Nanobody mutations at a helical site on Actinoplanes EspC

An arginine stands out among the acidic side chains of a mostly helical site on the target, the excreted virulence factor EspC (Type VII ESX diderm) from Actinoplanes. The binder is a 113-residue nanobody. All structures and binding effects described here are computed, and however plausible, none has been measured.

Target sequence, possibly one domain of the protein: MPDRGAELGVDLYWLSTVANDDLPSVANVFTDASTNLSSAGASVDALMRRPSAFGGGTSPIFEGWHGLHATTLRFLNDTVDSLEDTSRALNLAIDHYTDTDTEAKRAFDEKTAQLGAATPAPVK

Starting nanobody: QVQLVESGGGLVQPGRSLRLSCAASGYTISYNAVAWYRQAPGKQRELVASITSFGRTDYADSVKGRFTISRDNGKNTVYLQMNSLKPEDTAVYYCNVRPEDYWGQGTQVTVSS

Co-folded model of the target and the binder:
């Protein structure tokens, strides 16, 4: 009969690598995109300004671009927030099961010793 | 029982530095966003800096370039390095853990000649 606690512990180990390595890695991609998009917004404002000789002010295309830009930034930042929330929920669940199932804890710790703890890269 | 304990405050001259610590006990803050707030007498409490569980940081405009928030999850502690201190930085500084909304007791920072 398979040891249910040991199977759980191994599954929790791999889930910890998702929570602490994979989700931060994906979040970094979205953070980089958000930073780049913010920088592009500043550049577009400078380049899209109409000269006074052509009436100045803003055009409907510029207003549409601002709306899209703002919505896209919100989406990218909300996605990072969701990834952080998911990682936290996973880590809390992992802690719960390893705190309440001794066999799961043992198998989890054994995998950690064999393969290393999940350690996310530093994030900026 | 959850406790957040701020330390590192004090009286310093303008232009000097302080490092605040927020140490958590009874709760592992590794998975949480942590923020520093400050409140000067007669003023509303304001956000100073925040750091998420993934290490994303954000700063109030008035402290950008002078203050740095960081975390050491191994010590269950978050830090605020405050450089080039100004008299307007005088306040009680509090740490806050989200989303649980835990608060510390505060540490006084006074910047004056």
């Amino acid at each position: 009969m398979p040891d249910r606690g040991a199977e759980l512990g191994v599954d929790l180990y791999w889930l910890s690598t998702v929570a602490n390595d994979d989700l931060p890695s994906v979040a970094n991609v979205f953070t980089d995109a958000s930073t780049n998009l913010s920088s592009a917004g500043a550049s577009v404002d400078a380049l899209m300004r109409r000269p006074s000789a052509f009436g100045g002010g803003t055009s409907p295309i510029f207003e549409g671009w601002h709306g899209l830009h703002a919505t896209t930034l919100r989406f990218l930042n909300d996605t990072v927030d969701s990834l952080e929330d998911t990682s936290r929920a996973l880590n809390l669940a992992i802690d719960h099961y390893t705190d309440t199932d001794t066999e799961a804890k043992r198998a989890f710790d054994e995998k950690t010793a064999q393969l290393g703890a999940a350690t996310p890269a530093p994030v900026k | 029982q959850v406790q957040l304990v701020e330390s590192g405050g004090g009286l310093v001259q303008p232009g000097r530095s302080l490092r605040l610590s927020c140490a958590a006990s009874g709760y592992t803050i590794s998975y949480n966003a942590v923020a520093w707030y400050r409140q000067a007498p007669g003023k509303q409490r304001e956000l100073v800096a925040s750091i998420t569980s993934f290490g994303r940081t954000d700063y109030a405009d008035s402290v950008k370039g002078r203050f740095t928030i960081s975390r050491d999850n191994g010590k269950n502690t978050v830090y605020l390095q405050m450089n080039s201190l100004k008299p307007e930085d005088t306040a009680v500084y509090y740490c806050n853990v989200r989303p649980e909304d835990y608060w510390g007791q505060g540490t006084q920072v006074t910047v004056s000649s």

Numbering is sequential along each chain and follows no antibody scheme. At the start, the target's Arg88 lies against the binder's Tyr31 (CDR1) and Pro99 (CDR3), while the binder's Thr52, Phe54 and Arg56 (CDR2) all meet the target's Glu84. Each design mutates the incumbent, the best binder so far.

1. Tyr31Asp, in CDR1, has a plainly unfavorable effect on predicted binding. The tyrosine rests against the target's Arg88, Asn91, Leu92 and Asp95 and hydrogen-bonds to Asp95. The variant cannot be placed reliably, so its contacts are unknown. Aspartate lacks the broad ring and may also repel Asp95.

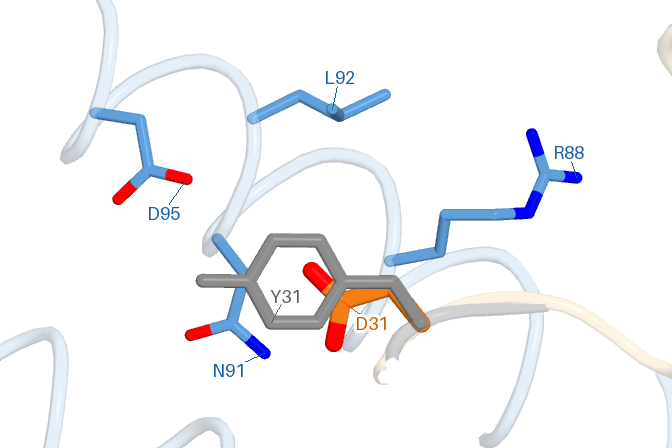
Tyr31Asp laid onto the earlier pose, with the old side chain gray, the new one orange, and target Arg88, Asn91, Leu92 and Asp95 blue. Dashes in these pictures mark polar contacts in a single prediction; the text follows the consensus of the predictions, so the two can differ.

2. The Pro99Ala variant shows poorer predicted binding. Proline in this CDR3 position leans on the target's Arg88, whereas the alanine design settles into no dependable pose. A lone methyl group may offer the arginine too little surface.

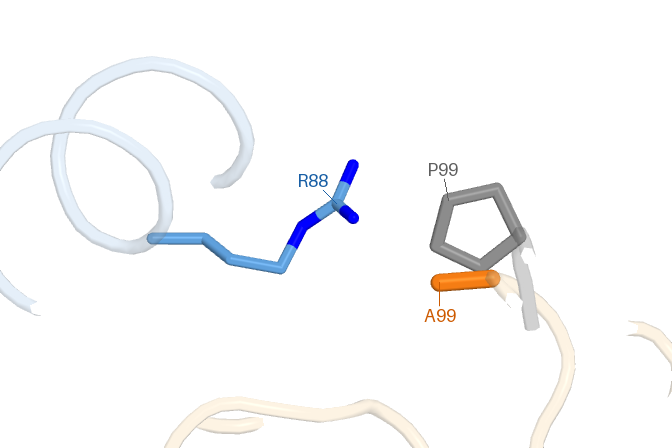
Pro99Ala beside target Arg88.

3. The Arg98Thr variant probably binds more strongly, according to the prediction. Neither arginine nor threonine at this CDR3 position keeps a lasting contact with the target, so the contacts do not explain the gain. The design becomes the incumbent, and Thr98 is carried forward.

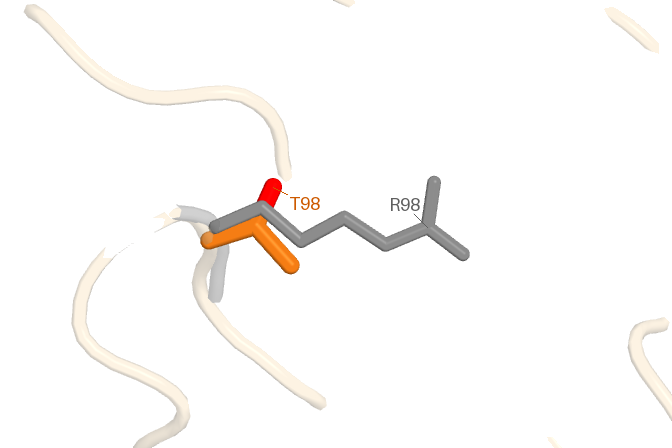
Arg98Thr, with no target residue near enough to draw.

4. Under Pro99Gln, the interface is expected to become neither appreciably stronger nor weaker. Glutamine lies along the target's Arg88, as proline does. The proline ring therefore seems dispensable if its replacement supplies a similar contact. The incumbent keeps Pro99.

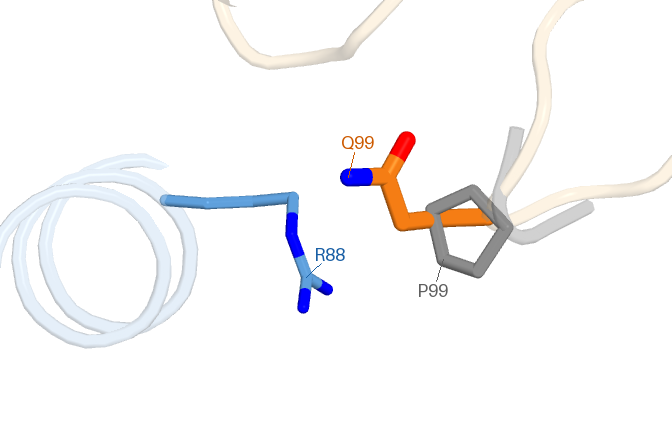
Pro99Gln beside target Arg88.

5. The Pro99Glu variant gains predicted affinity. Glutamate preserves the packing against the target's Arg88 and adds a salt bridge to it, although it sits near the like-charged target Asp85 and the binder's Glu100 loses its own bridge to Arg88. Since the similarly sized glutamine makes little difference, the negative charge is the likely source of the gain. Glu99 joins Thr98 in the incumbent.

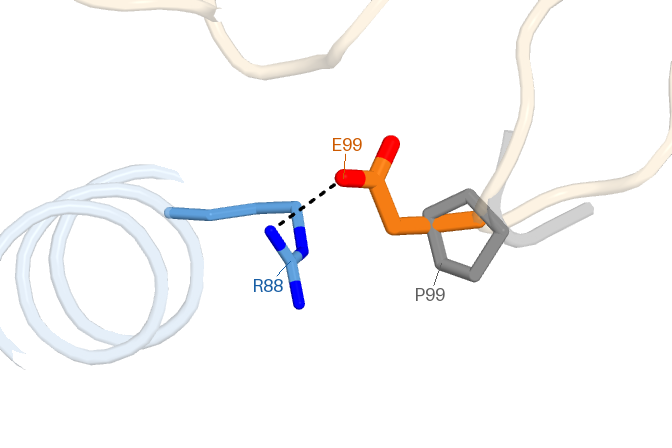
Pro99Glu beside target Arg88.

6. Introduced into the binder, Tyr31His severely compromises predicted affinity. Histidine touches and hydrogen-bonds to the target's Asn91, but gives up tyrosine's contacts with Arg88, Leu92 and Asp95, including the hydrogen bond to Asp95. The smaller ring apparently cannot span this stretch of helix.

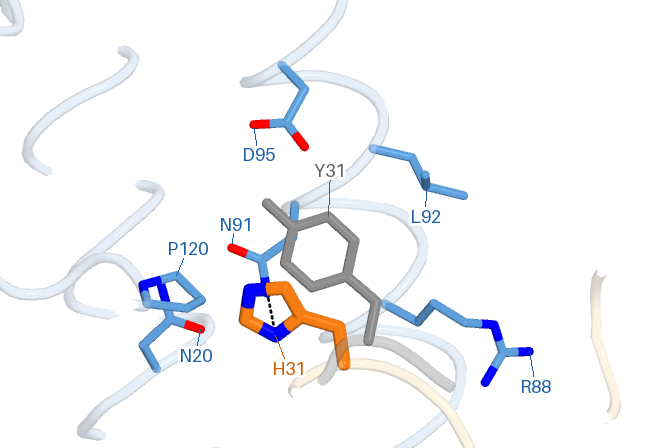
Tyr31His among target residues including Arg88, Asn91, Leu92 and Asp95.

7. Tyr31Asn has a strongly unfavorable effect on computed binding. No trustworthy pose emerges to show what replaces tyrosine's contacts along the target helix from Arg88 to Asp95. Asparagine is neutral, so charge repulsion cannot be the whole story at this position. Loss of tyrosine's size and reach fits all three replacements.

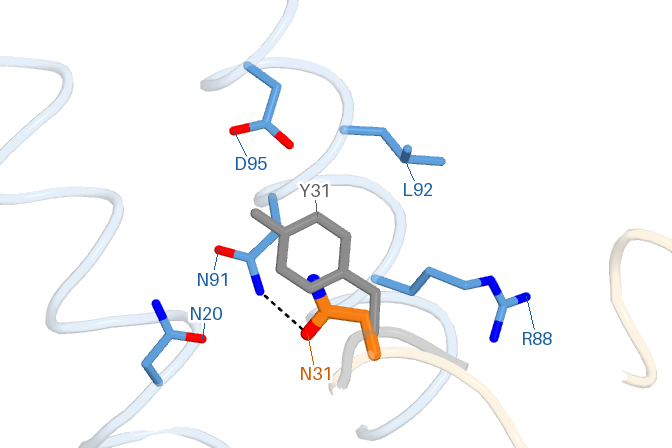
Tyr31Asn near target Asn20, Arg88, Asn91, Leu92 and Asp95.

8. The Thr52Lys variant shows better predicted binding. In CDR2, threonine touches and hydrogen-bonds to the target's Glu84. Lysine gives up that hydrogen bond but still lies against Glu84, and it reaches the target's Asp81 to form a salt bridge. A long, positive side chain plausibly suits these two acids, which sit a helical turn apart. The incumbent now carries Thr52Lys + Arg98Thr + Pro99Glu.

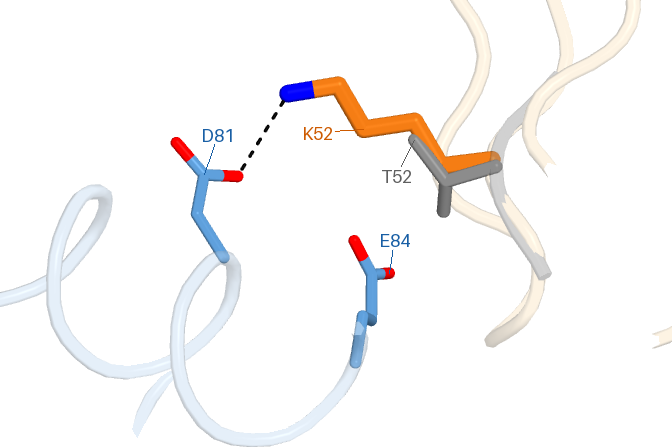
Thr52Lys beside target Asp81 and Glu84.

9. The Glu99Gly variant probably binds far less strongly, as modelled. Glutamate's packing and salt bridge with the target's Arg88 disappear, and glycine makes no persistent contact. The pose shifts, and the binder's Tyr31 also loses touch with Arg88. This suggests that the side chain at position 99 helps seat the wider interface, though glycine may loosen the loop as well.

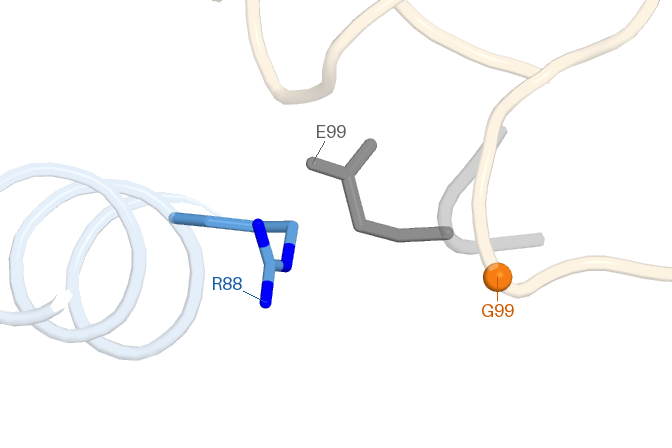
Glu99Gly near target Arg88.

10. Under Arg56Lys, the interface is predicted to become much weaker. In the incumbent, this CDR2 arginine rests on the target's Thr31 and Val80 and forms salt bridges with Asp81 and Glu84. Lysine keeps the charge but only grazes the target's Asn77. The site appears to need arginine's longer reach and flat guanidinium group, which can engage both acids at once.

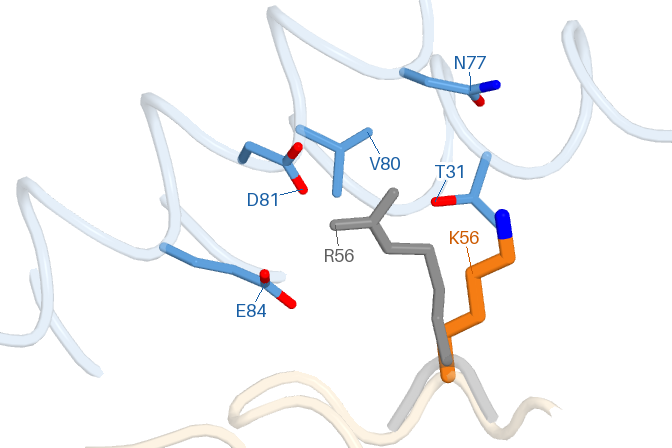
Arg56Lys among target Thr31, Asn77, Val80, Asp81 and Glu84.

11. The Phe54Trp variant loses a great deal of predicted affinity. This CDR2 phenylalanine nestles among the target's Leu23, Pro24, Ala27, Leu83, Glu84 and Ser87, and its backbone hydrogen-bonds to Glu84. Tryptophan still touches Pro24, Ala27 and Glu84, reaches Pro120 and hydrogen-bonds to Asn28, but it loses both leucines, Ser87 and the backbone bond. The pose shifts with it. The binder's Lys52 and Arg56 leave Asp81 and gain salt bridges to the target's Glu84 and Asp32, respectively. Arg56 also leaves Val80, and the binder's Glu99 comes near the like-charged Glu84. The larger ring seems to fit the hydrophobic patch poorly and displace its neighbors.

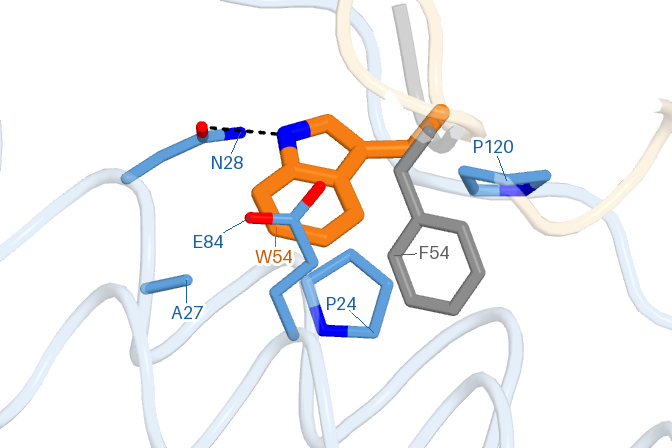
Phe54Trp, with the old binder laid onto the new pose, among target Pro24, Ala27, Asn28, Glu84 and Pro120.

12. Introduced into CDR2, Ser53Lys sharply lowers the expected affinity. Serine only brushes the target's Glu84, whereas lysine presses against Glu84, Ser87 and Arg88. The binder's Tyr31 loses its contact with Arg88, and the salt bridge to that arginine passes from the binder's Glu99 back to Glu100. Lysine's added contacts apparently come at the price of disturbing more useful ones.

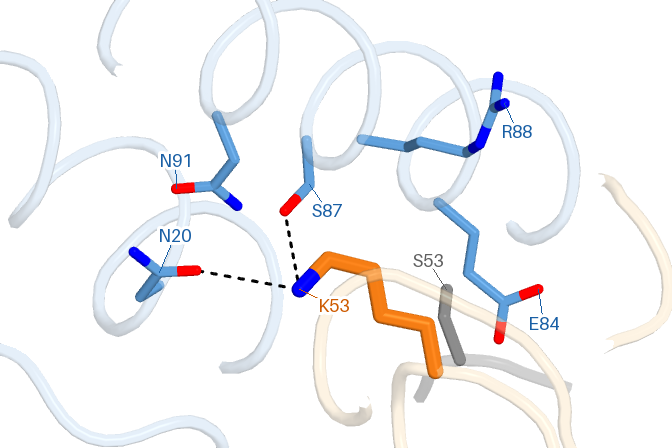
Ser53Lys among target residues including Glu84, Ser87 and Arg88.

13. Ser53Asp has a strongly unfavorable effect on predicted binding. Serine's light contact with the target's Glu84 gives way to a complex too uncertain to interpret. Aspartate could repel Glu84, but both charges fare badly here, so a preference for a small, neutral residue is the simpler inference.

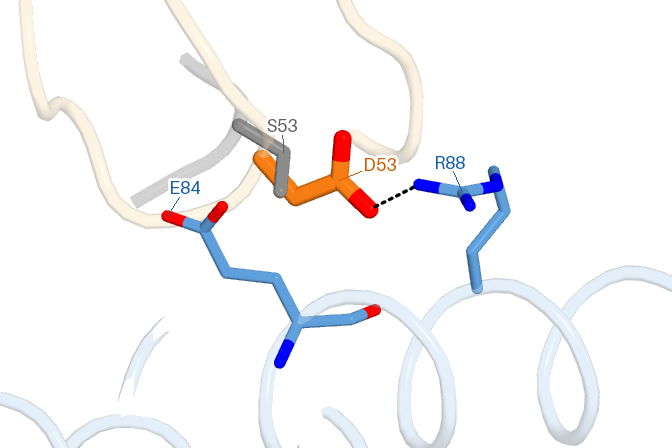
Ser53Asp near target Glu84 and Arg88.

14. The Phe54Leu variant shows much poorer computed binding. Phenylalanine covers the patch around the target's Leu23, Ala27 and Leu83, while the leucine design yields no reliable placement. Hydrophobicity alone seems insufficient. Taken with the tryptophan result, this points to a close match with the size and flat shape of a phenyl ring.

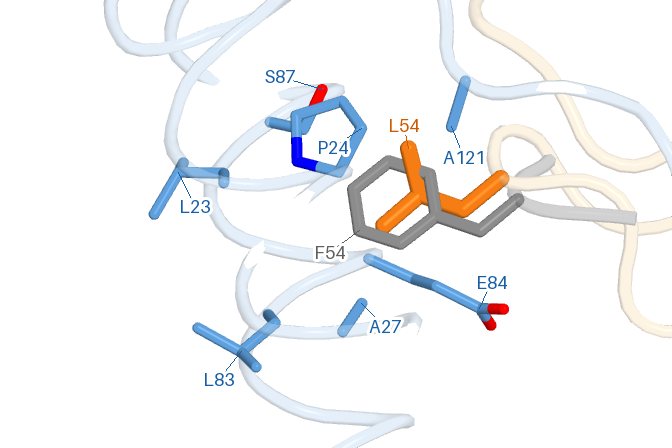
Phe54Leu among target residues including Leu23, Pro24, Ala27 and Leu83.

15. The Arg56Asn variant is predicted to bind less strongly. The short, neutral asparagine only skims the target's Thr31 and Val80 and cannot replace the salt bridges to Asp81 and Glu84. This again suggests a need for arginine, although the contacts do not explain why asparagine costs less than lysine.

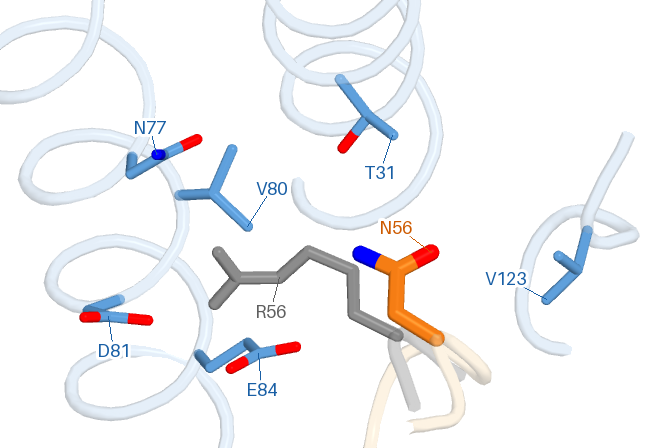
Arg56Asn among target residues including Thr31, Val80, Asp81 and Glu84.

16. Under Tyr31Asn, now in an incumbent that includes Lys52, the modelled interface becomes much weaker. As in design 7, tyrosine's ring and its hydrogen bond to the target's Asp95 are removed, and the pose is uncertain. The added salt bridge in CDR2 does not appear to make Tyr31 expendable.

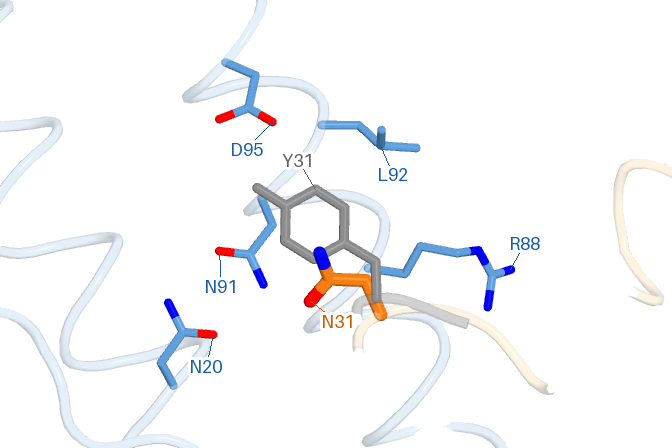
Tyr31Asn laid onto the earlier pose, near target Asn20, Arg88, Asn91, Leu92 and Asp95.

The best binder overall is design 8, Thr52Lys + Arg98Thr + Pro99Glu. It is predicted to bind far better than the starting nanobody, and its interface is modelled with confidence.

Final sequence: QVQLVESGGGLVQPGRSLRLSCAASGYTISYNAVAWYRQAPGKQRELVASIKSFGRTDYADSVKGRFTISRDNGKNTVYLQMNSLKPEDTAVYYCNVTEEDYWGQGTQVTVSS

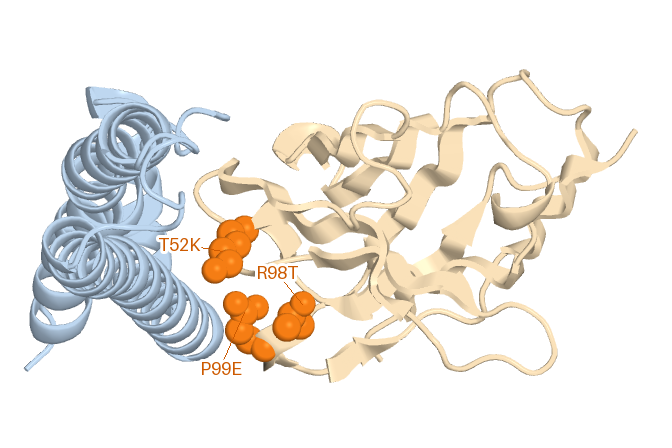
The final complex, with the target pale blue, the binder pale orange and the side chains that differ from the start as orange spheres.

Against this target, the predictions favor two aromatic anchors supported by well-placed charges. At binder position 31 they favor tyrosine, which spans the target's Arg88, Asn91, Leu92 and Asp95 and hydrogen-bonds to Asp95. At position 54 they favor phenylalanine, fitted to the patch around the target's Leu23, Pro24, Ala27 and Leu83. The target's Asp81 and Glu84 are best met by lysine at binder position 52 and arginine at 56, and its Arg88 by a glutamate at 99 that both lies against it and pairs with its charge. Threonine is preferred to arginine at position 98, for reasons the contacts do not reveal.

The predictions disfavor smaller polar residues at 31, leucine or tryptophan at 54, lysine or asparagine at 56, and alanine or glycine at 99. They also disfavor replacing the small serine at 53 with a residue of either charge. At the anchors and at Arg56, even chemically conservative mutations carry large predicted costs, so shape and reach appear to matter as much as chemical class.